# Designing a minibinder for a Crp/Fnr-family regulator, mutation by mutation

The target is a Crp/Fnr family transcriptional regulator from Gammaproteobacteria, and the binder is a 78-residue minibinder.

Target sequence: MSTIFIPKHIRPMHGRLAYNDCALFHDMTNVELDTLESCADQTKCNAGDYLFRQNAPSDHVYNVISGTVAIERVSNNGRRQVLGFLFPGDFLGITNSAHYDYAVRSLTKTELYKFNRKRLYTLADELPHLKTNIAEISSRIFNRILDQLYILGQKKAHERLCFLFMQLLERLPGARPDRVELYMTRQDMADYLGLTIETVSRSLAKLKADGLIAFPQLNVLQILDIAKVSELADT

Starting binder sequence: DDDDEEDREDAERQLEKLRELKRFLKEFLKHVDSNDFSDELQKKIRKLLRIARELIEELMKDDDDDDDDDDERRRRRR

Structure prediction before any mutation:
């Protein structure tokens, strides 16, 4: 069973580093871990606050310890896009530009490792497992982008919502097999899925009317027919 | 009618989303090139950029295909 808190990559944190559960630290020796940890700060970001804004100086790279964040960009026409949601173990702030091309907003209280970007890249040249781990994390990001491209090309609005829900069940900490607390708004969903908020609302109503989902509480999603929702989501 | 308007708004949102994903991939490709990550990662990013371009082209072609009145330039609103 794969979840965001699966011990292979991320373990539950009480403010401490989870070495063997974090993809960034995978297979590192104790010496390598000591070196990397000596260069890491820990930082927190409250729900609703920005870790960094679009166009801010790109001095740091972050690794999510706990919580959920959204990657956002306001395009030239002033409209917000959500490029992705990131979960424990995910890496963000990778860029060669002097300024971030996107913003990161916390959806929950979030804890992160914070690295000076140039120093982290220097360490990656010195620590072979670190370089391999960064490449692997980057490859996972691109697989997620491939999935997004597929749903935009092949899936109807309600099917895109099913894709999002199955992703949340897999990746959100504390998700049950058929139940998850949603930290993103309907507008966040619309901006992520390339839909209007009106279409998100109609698609949710369709899924409810078809007996596939329910909202027993405003922010709690209940999946009533996992097999059908998974089939509609299939990428 | 209202359904046509909503379909066009959704198509516009989808197109904007695809363009922003493409922009993100281009920026990340610069990072990969500058930090000497593997050729396989570069190839993966370039493949994703090709897919994004193809999807954008299809959406713009679908808009043209939905214009039943291209001969008369413009039909009246219904």
């Amino acid at each position: 069973m794969s979840t965001i808190f699966i011990p292979k990559h991320i373990r539950p944190m009480h403010g401490r580093l989870a070495y063997n559960d974090c993809a960034l630290f995978h297979d590192m020796t104790n010496v390598e871990l000591d070196t990397l940890e000596s260069c890491a700060d820990q930082t927190k970001c409250n729900a609703g606050d920005y870790l960094f804004r679009q166009n801010a100086p790109s001095d740091h790279v972050y690794n999510v310890i706990s919580g959920t964040v959204a990657i956002e960009r306001v395009s030239n026409n002033g409209r917000r896009q959500v490029l992705g949601f990131l979960f424990p173990g995910d890496f963000l702030g990778i860029t060669n530009s002097a300024h971030y091309d996107y913003a990161v907003r916390s959806l929950t209280k979030t804890e992160l490792y914070k690295f000076n970007r140039k120093r982290l890249y220097t360490l990656a040249d010195e620590l072979p497992h670190l370089k391999t781990n960064i490449a692997e994390i980057s490859s996972r990001i691109f697989n997620r982008i491939l999935d997004q491209l597929y749903i935009l090309g092949q899936k109807k609005a309600h099917e895109r919502l099913c894709f999002l829900f199955m992703q949340l069940l897999e990746r959100l900490p504390g998700a049950r097999p058929d139940r998850v607390e949603l930290y993103m708004t309907r507008q966040d969903m619309a901006d992520y899925l390339g839909l209007t908020i009106e279409t998100v609302s109609r698609s949710l109503a369709k899924l409810k009317a078809d007996g596939l989902i329910a909202f027993p509480q405003l922010n709690v999603l209940q999946i009533l027919d996992i097999a059908k929702v998974s089939e509609l989501a299939d990428t | 009618d209202d359904d046509d308007e909503e379909d066009r708004e959704d198509a516009e949102r989808q197109l904007e989303k695809l363009r922003e994903l493409k922009r993100f991939l281009k920026e990340f490709l610069k990072h990969v090139d500058s930090n000497d990550f593997s050729d396989e990662l570069q190839k993966k990013i370039r493949k994703l950029l090709r897919i994004a371009r193809e999807l954008i082209e299809e959406l713009m072609k679908d808009d043209d295909d939905d214009d039943d009145d291209d001969d008369e330039r413009r039909r009246r609103r219904r």

The structures and the outcomes below all come from computation; nothing here was measured in an assay, and whether any of these designs really binds is unknown.

The binder lays two helices across the target. At the center is a greasy stretch of target helix, with F142, I145, L149 and L152 facing the binder's leucines and phenylalanines. Around it the surface turns polar. Target strands offer R73, R79 and Q81, one loop presents I94 to S97 with D101 close by, and another presents G194 to T196, leading to T199 and R202. The binder's first helix crosses all of these regions, while its second mostly covers F142, L146 and L149.

Each design below is compared with the best design so far, and its mutations are carried forward only if it takes that place.

Design 1 combined R13N and S34K, both on the first helix. Computed binding went down, so the starting design stayed the best. R13 had lain along target R79, G194, L195 and T196; N13 kept a hydrogen bond to R79 but touched only L195 besides. S34 had hydrogen-bonded to target N96, and K34 merely rested against it. Nearby, binder E16 lost its salt bridge with R79. A likely reason is that asparagine is shorter than arginine and covers less of the loop, though the two mutations were not separated.

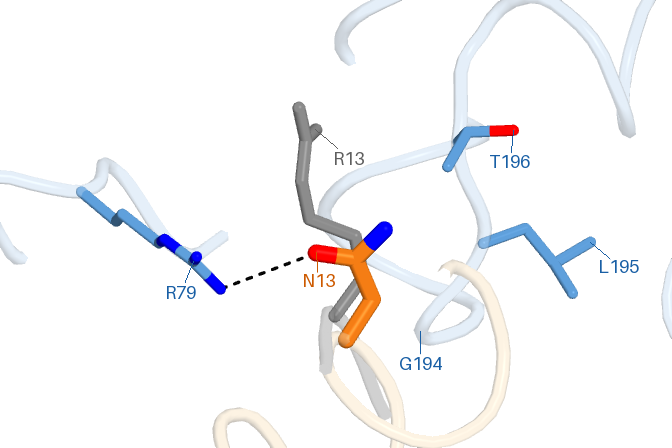
Binder mutation R13N beside target residues R79, G194, L195 and T196, with the old side chain in gray, the new one in orange and the target in blue. Only one of the repeated predictions is pictured each time, with dashes for its possible hydrogen bonds; the text goes by what most predictions agree on, which may be fewer bonds.

Design 2 made one mutation, D10N, near the start of the first helix. Computed binding went up, and this became the best design so far. D10 had hydrogen-bonded to T196 and T199 of the target, including the backbone of T196. N10 kept the backbone bond and the one to T199, and binder E6 gained a hydrogen bond to T199 as well. Asparagine can still hydrogen-bond but carries no charge, which may suit these neutral threonines better; the contacts alone changed too little to settle it.

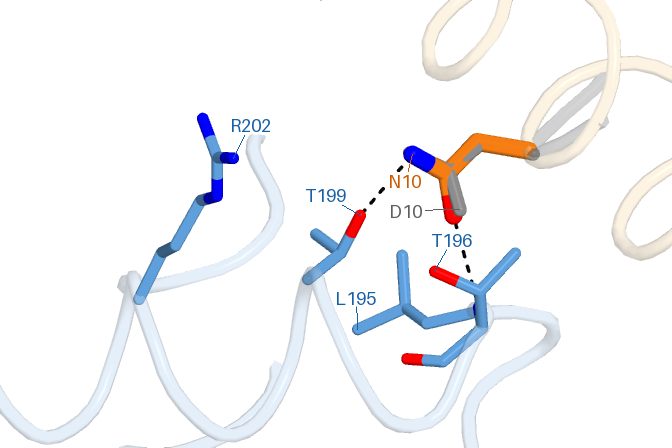
Binder mutation D10N beside target residues L195, T196, T199 and R202.

Design 3 paired H31F, on the first helix, with I45A, on the second. Computed binding went up, and both mutations were carried forward. H31 had sat against target N96 and S97, with a backbone hydrogen bond to N96. F31 turned instead to I94, Y121 and I134. A45, though smaller than isoleucine, still touched F142. The nonpolar ring of phenylalanine probably suits that greasier set of neighbors, but the share owed to I45A is unknown.

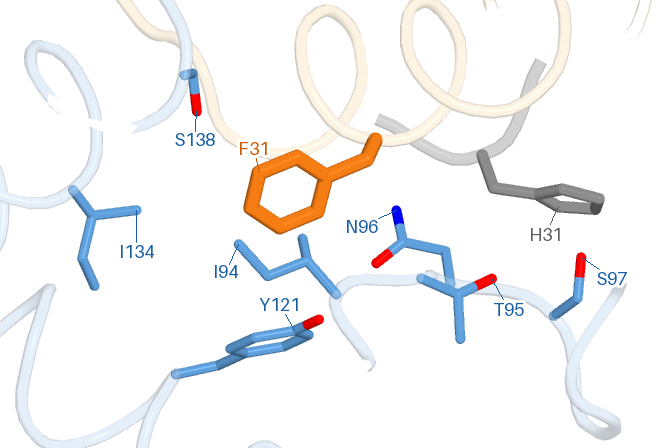
Binder mutation H31F beside target residues I94, T95, N96, S97, Y121, I134 and S138.

Design 4 brought together E20G and V32F on the first helix and D67E near the end of the second. Computed binding went up again, making this the best design so far. E20 had formed a salt bridge with target R73 and leaned on Q81; G20 made only faint contact with L83. V32 had met F142, and F32 reached S138 too. Residue 67 had no lasting contact with the target before or after. The larger aromatic side chain at 32 may have outweighed the lost salt bridge, but the three mutations were never tested apart.

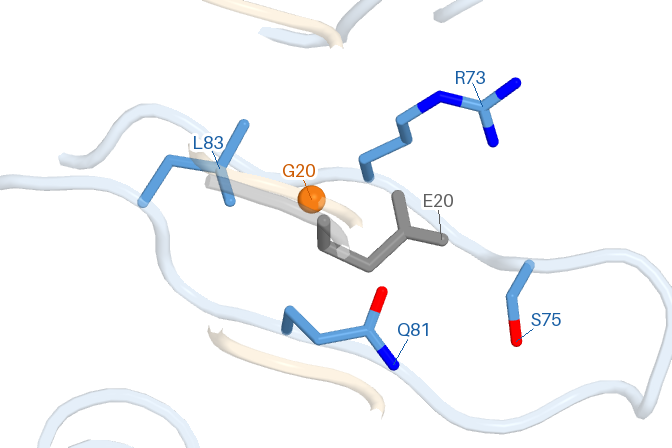
Binder mutation E20G beside target residues R73, S75, Q81 and L83.

Design 5 changed two positions already altered, with N10L and F31L. Computed binding fell sharply, and the best design stayed as it was. N10 had hydrogen-bonded to T199 and to the backbone of T196; L10 kept only its contact with L195. L31 still met I94 and Y121, and its backbone gained a hydrogen bond to N96. Leucine's side chain cannot hydrogen-bond, which probably hurt beside the threonines, though F31L may have contributed.

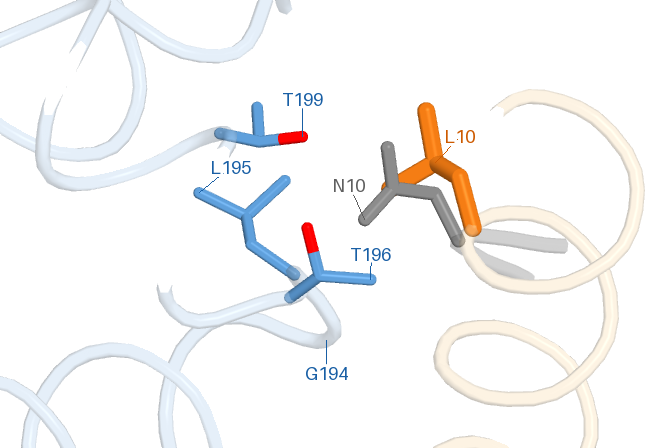
Binder mutation N10L beside target residues G194, L195, T196 and T199.

Design 6 tried L21A, in the middle of the first helix, with N35D, near its end. Computed binding dropped by a large margin, so neither was kept. L21 had filled space against target L83 and Q148, whereas A21 touched only L149. At 35, a backbone hydrogen bond to K131 disappeared. Alanine is probably too small to fill leucine's place, but the loss at 35 came along with it.

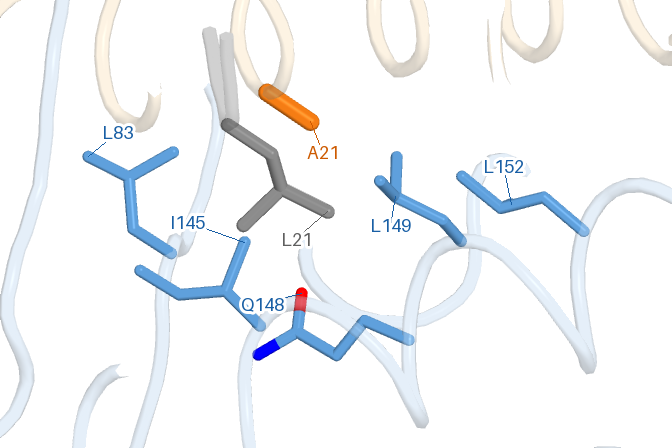
Binder mutation L21A beside target residues L83, I145, Q148, L149 and L152.

Design 7 joined L21T to E27R, both on the first helix. Computed binding went down, and the best design was unchanged. T21 only grazed L83, I145, Q148 and L149. E27 had hydrogen-bonded to T95 and S97 despite lying near the like-charged D101; R27 gave up those bonds for a salt bridge with D101. Threonine is smaller and more polar than leucine, so it probably fits this greasy spot less well, and the new salt bridge did not make up the difference.

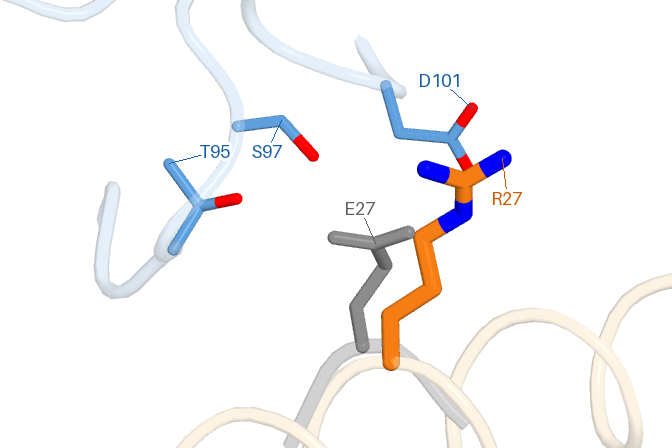
Binder mutation E27R beside target residues T95, S97 and D101.

Design 8 made a single mutation, L18F, on the face of the first helix that meets L152. Computed binding fell steeply, so L18 was retained. The contacts do not obviously explain this: F18 touched both L149 and L152, and binder E6 even gained hydrogen bonds at T196 and T199. However, binder L21 lost its contact with L83, and L48 lost I145. Phenylalanine's extra bulk may have disturbed its neighbors.

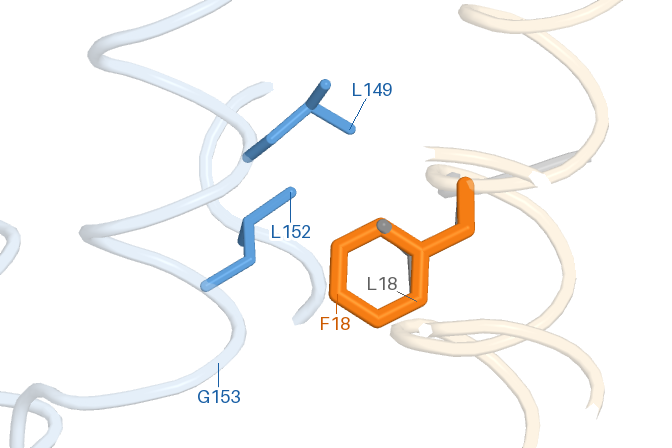
Binder mutation L18F beside target residues L149, L152 and G153.

Design 9 combined F32I on the first helix with L48M on the second. Computed binding went down, and neither mutation was carried forward. F32 had met S138 and F142, but I32 reached only F142. L48 had touched F142, I145, L146 and L149, and M48 lost the last of these. A new salt bridge between binder R13 and target D191 did not compensate. Isoleucine lacks the aromatic ring of phenylalanine, which may matter against F142.

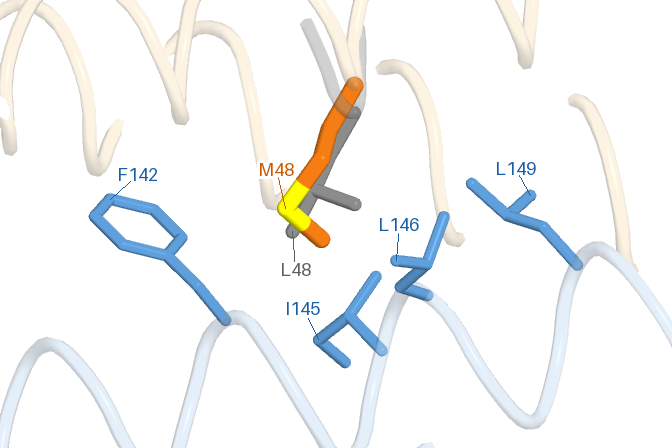
Binder mutation L48M beside target residues F142, I145, L146 and L149.

Design 10 introduced L25R and E27M on the first helix and D36E in the loop that follows. Computed binding dropped heavily, and the best design stayed in place. The model did not settle on a trustworthy placement for this variant, so its new contacts cannot be read. Before the change, L25 sat against F142 and I145, E27 hydrogen-bonded to T95 and S97, and D36 lightly touched K131. Putting a charged arginine where leucine faced two greasy residues is the likeliest problem, though E27M may have added to it.

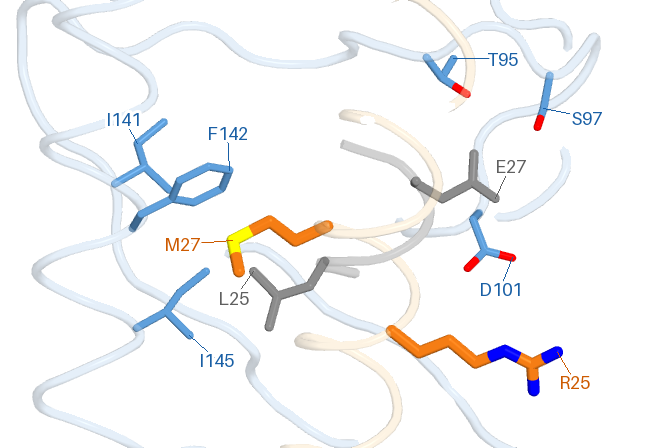
Binder mutations L25R and E27M, laid onto the earlier design's pose, beside target residues T95, S97, D101, I141, F142 and I145.

Design 11 tested R13K with F24M, both on the first helix. Computed binding was essentially unchanged, so the best design was kept. K13 formed a salt bridge with D191 and still lay along G194 and L195, adding T196. M24 held on to I71 and L83 but lost Y102 and I145, and binder E16 lost its salt bridge with R79. Lysine keeps arginine's positive charge, which may be why this swap was tolerated.

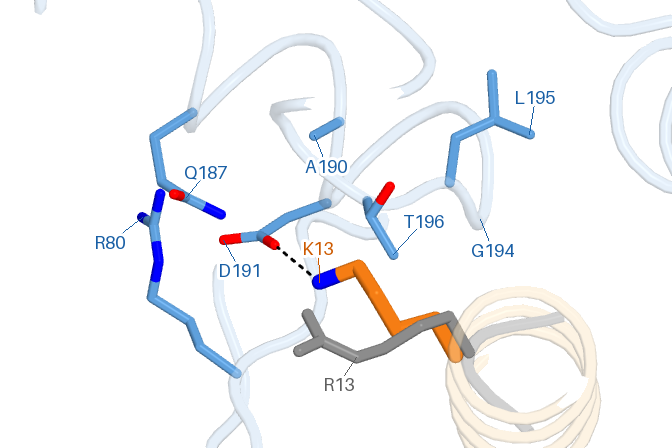
Binder mutation R13K beside target residues R80, Q187, A190, D191, G194, L195 and T196.

Design 12 put a greasy residue in one place and a polar one in another, with Q14L and F28Q on the first helix. Computed binding went up, and this became the best design so far. Q14 had hydrogen-bonded to R160 and to the backbone of L152; L14 gave up both and simply rested against L152. Q28 kept F142, lost I141 and gained a hydrogen bond to the backbone of I94. Leucine is a natural partner for L152, and glutamine can use the polar backbone near I94, but which change helped more is unknown.

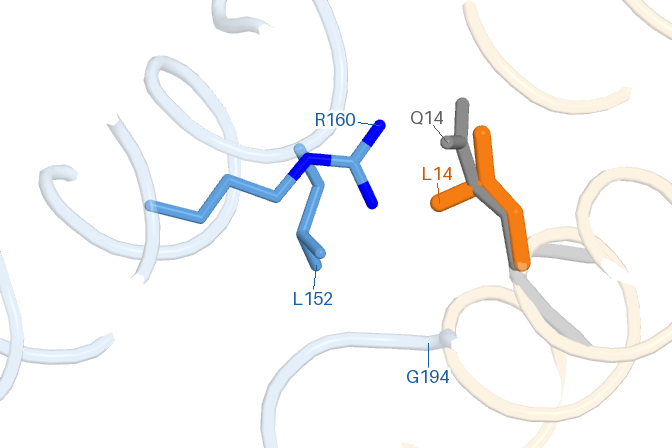
Binder mutation Q14L beside target residues L152, R160 and G194.

Design 13 combined K17S and G20V on the first helix with A45W on the second. Computed binding went down, and none of the three was kept. K17 had hydrogen-bonded to Q148 and to the backbones of V82 and Y192, while S17 only skimmed Q81, D191 and G194. V20 gained contact with R73, Q81 and L83, and W45 exchanged F142 for I141 and I145. Serine is probably too short to do lysine's work, though the other two mutations may share the blame.

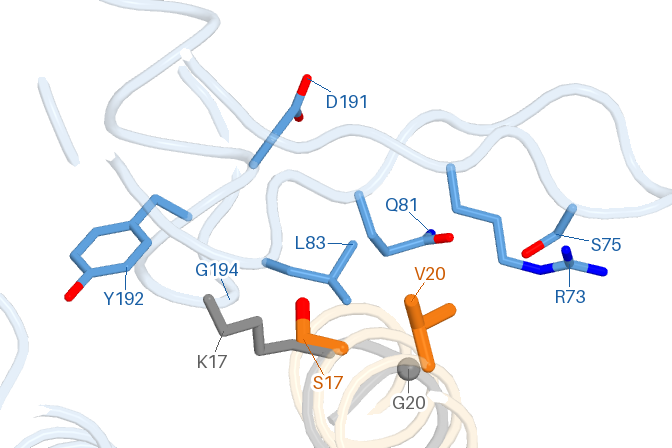
Binder mutations K17S and G20V beside target residues R73, S75, Q81, L83, D191, Y192 and G194.

Design 14 joined E12L, L18V and R23E, all on the first helix. Computed binding was about level, so the best design did not change. L12 settled against R79, which E12 had only grazed, and V18 still met L152. E23 lost the salt bridge that R23 had made with D101. Elsewhere, binder E9 gained a salt bridge with R79 and R13 gained one with D191. These new charge pairs may have offset the lost one.

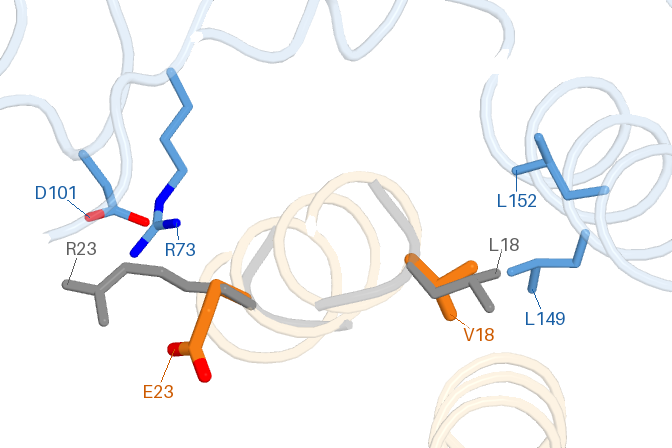
Binder mutations R23E and L18V beside target residues R73, D101, L149 and L152.

Design 15 paired E12Q on the first helix with I51V on the second. Computed binding barely moved, and the best design remained in place. Q12 had no lasting contact with the target, and V51 still met L149, joined there by binder A52. Valine is nonpolar like isoleucine and only slightly smaller, which probably explains the tolerance.

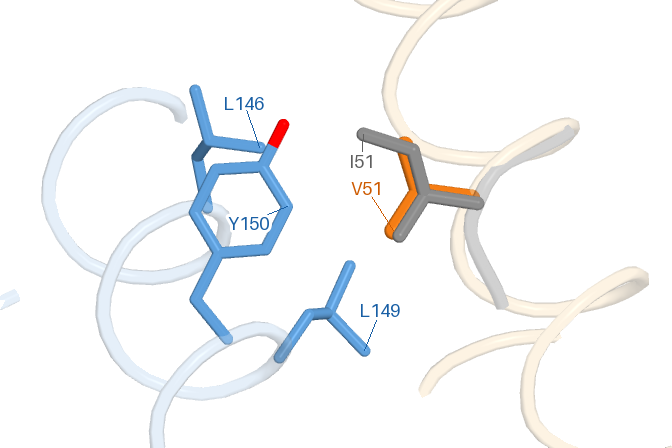
Binder mutation I51V beside target residues L146, L149 and Y150.

The best design overall is therefore the twelfth, which carries D10N, Q14L, E20G, F28Q, H31F, V32F, I45A and D67E. Its computed binding is far better than that of the starting design.

Final binder sequence: DDDDEEDRENAERLLEKLRGLKRFLKEQLKFFDSNDFSDELQKKARKLLRIARELIEELMKDDDDDEDDDDERRRRRR

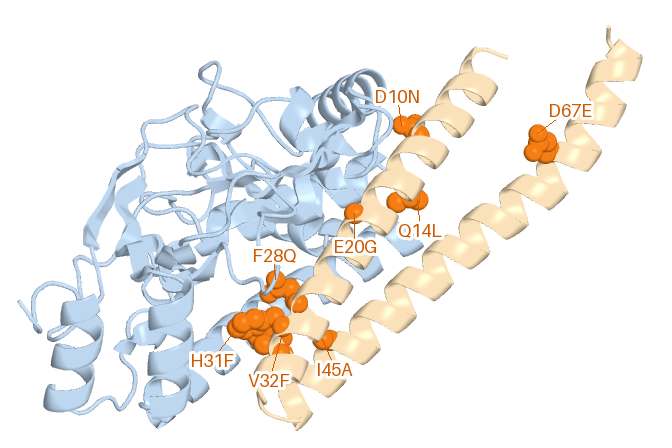
The whole final complex, with the target in pale blue, the binder in pale orange and the side chains that differ from the start as orange spheres.

What does this target want from a binder? The predictions favor a greasy core along the first helix, facing L83, F142, I145 and L152. Leucine looks best at 21, where both smaller replacements came with losses. At 18, phenylalanine alone was costly, while valine passed without harm in a mixed design. Leucine at 25 also seems worth keeping, and arginine there is best avoided. Phenylalanine is favored at 31 and 32, though always on evidence from combined mutations. On the second helix, small or medium nonpolar side chains at 45, 48 and 51 suit F142 and L149.

Around that core, polar chemistry matters. Asparagine at 10 has the clearest support, beside T196 and T199. A positive charge at 13 and a lysine at 17 appear useful near G194 and Y192, and glutamate at 27 fared better than arginine or methionine, though other mutations came with each change. Position 12 looks forgiving. The main things to avoid are a greasy residue facing the threonines, a charge buried against F142 and I145, and extra bulk opposite L152.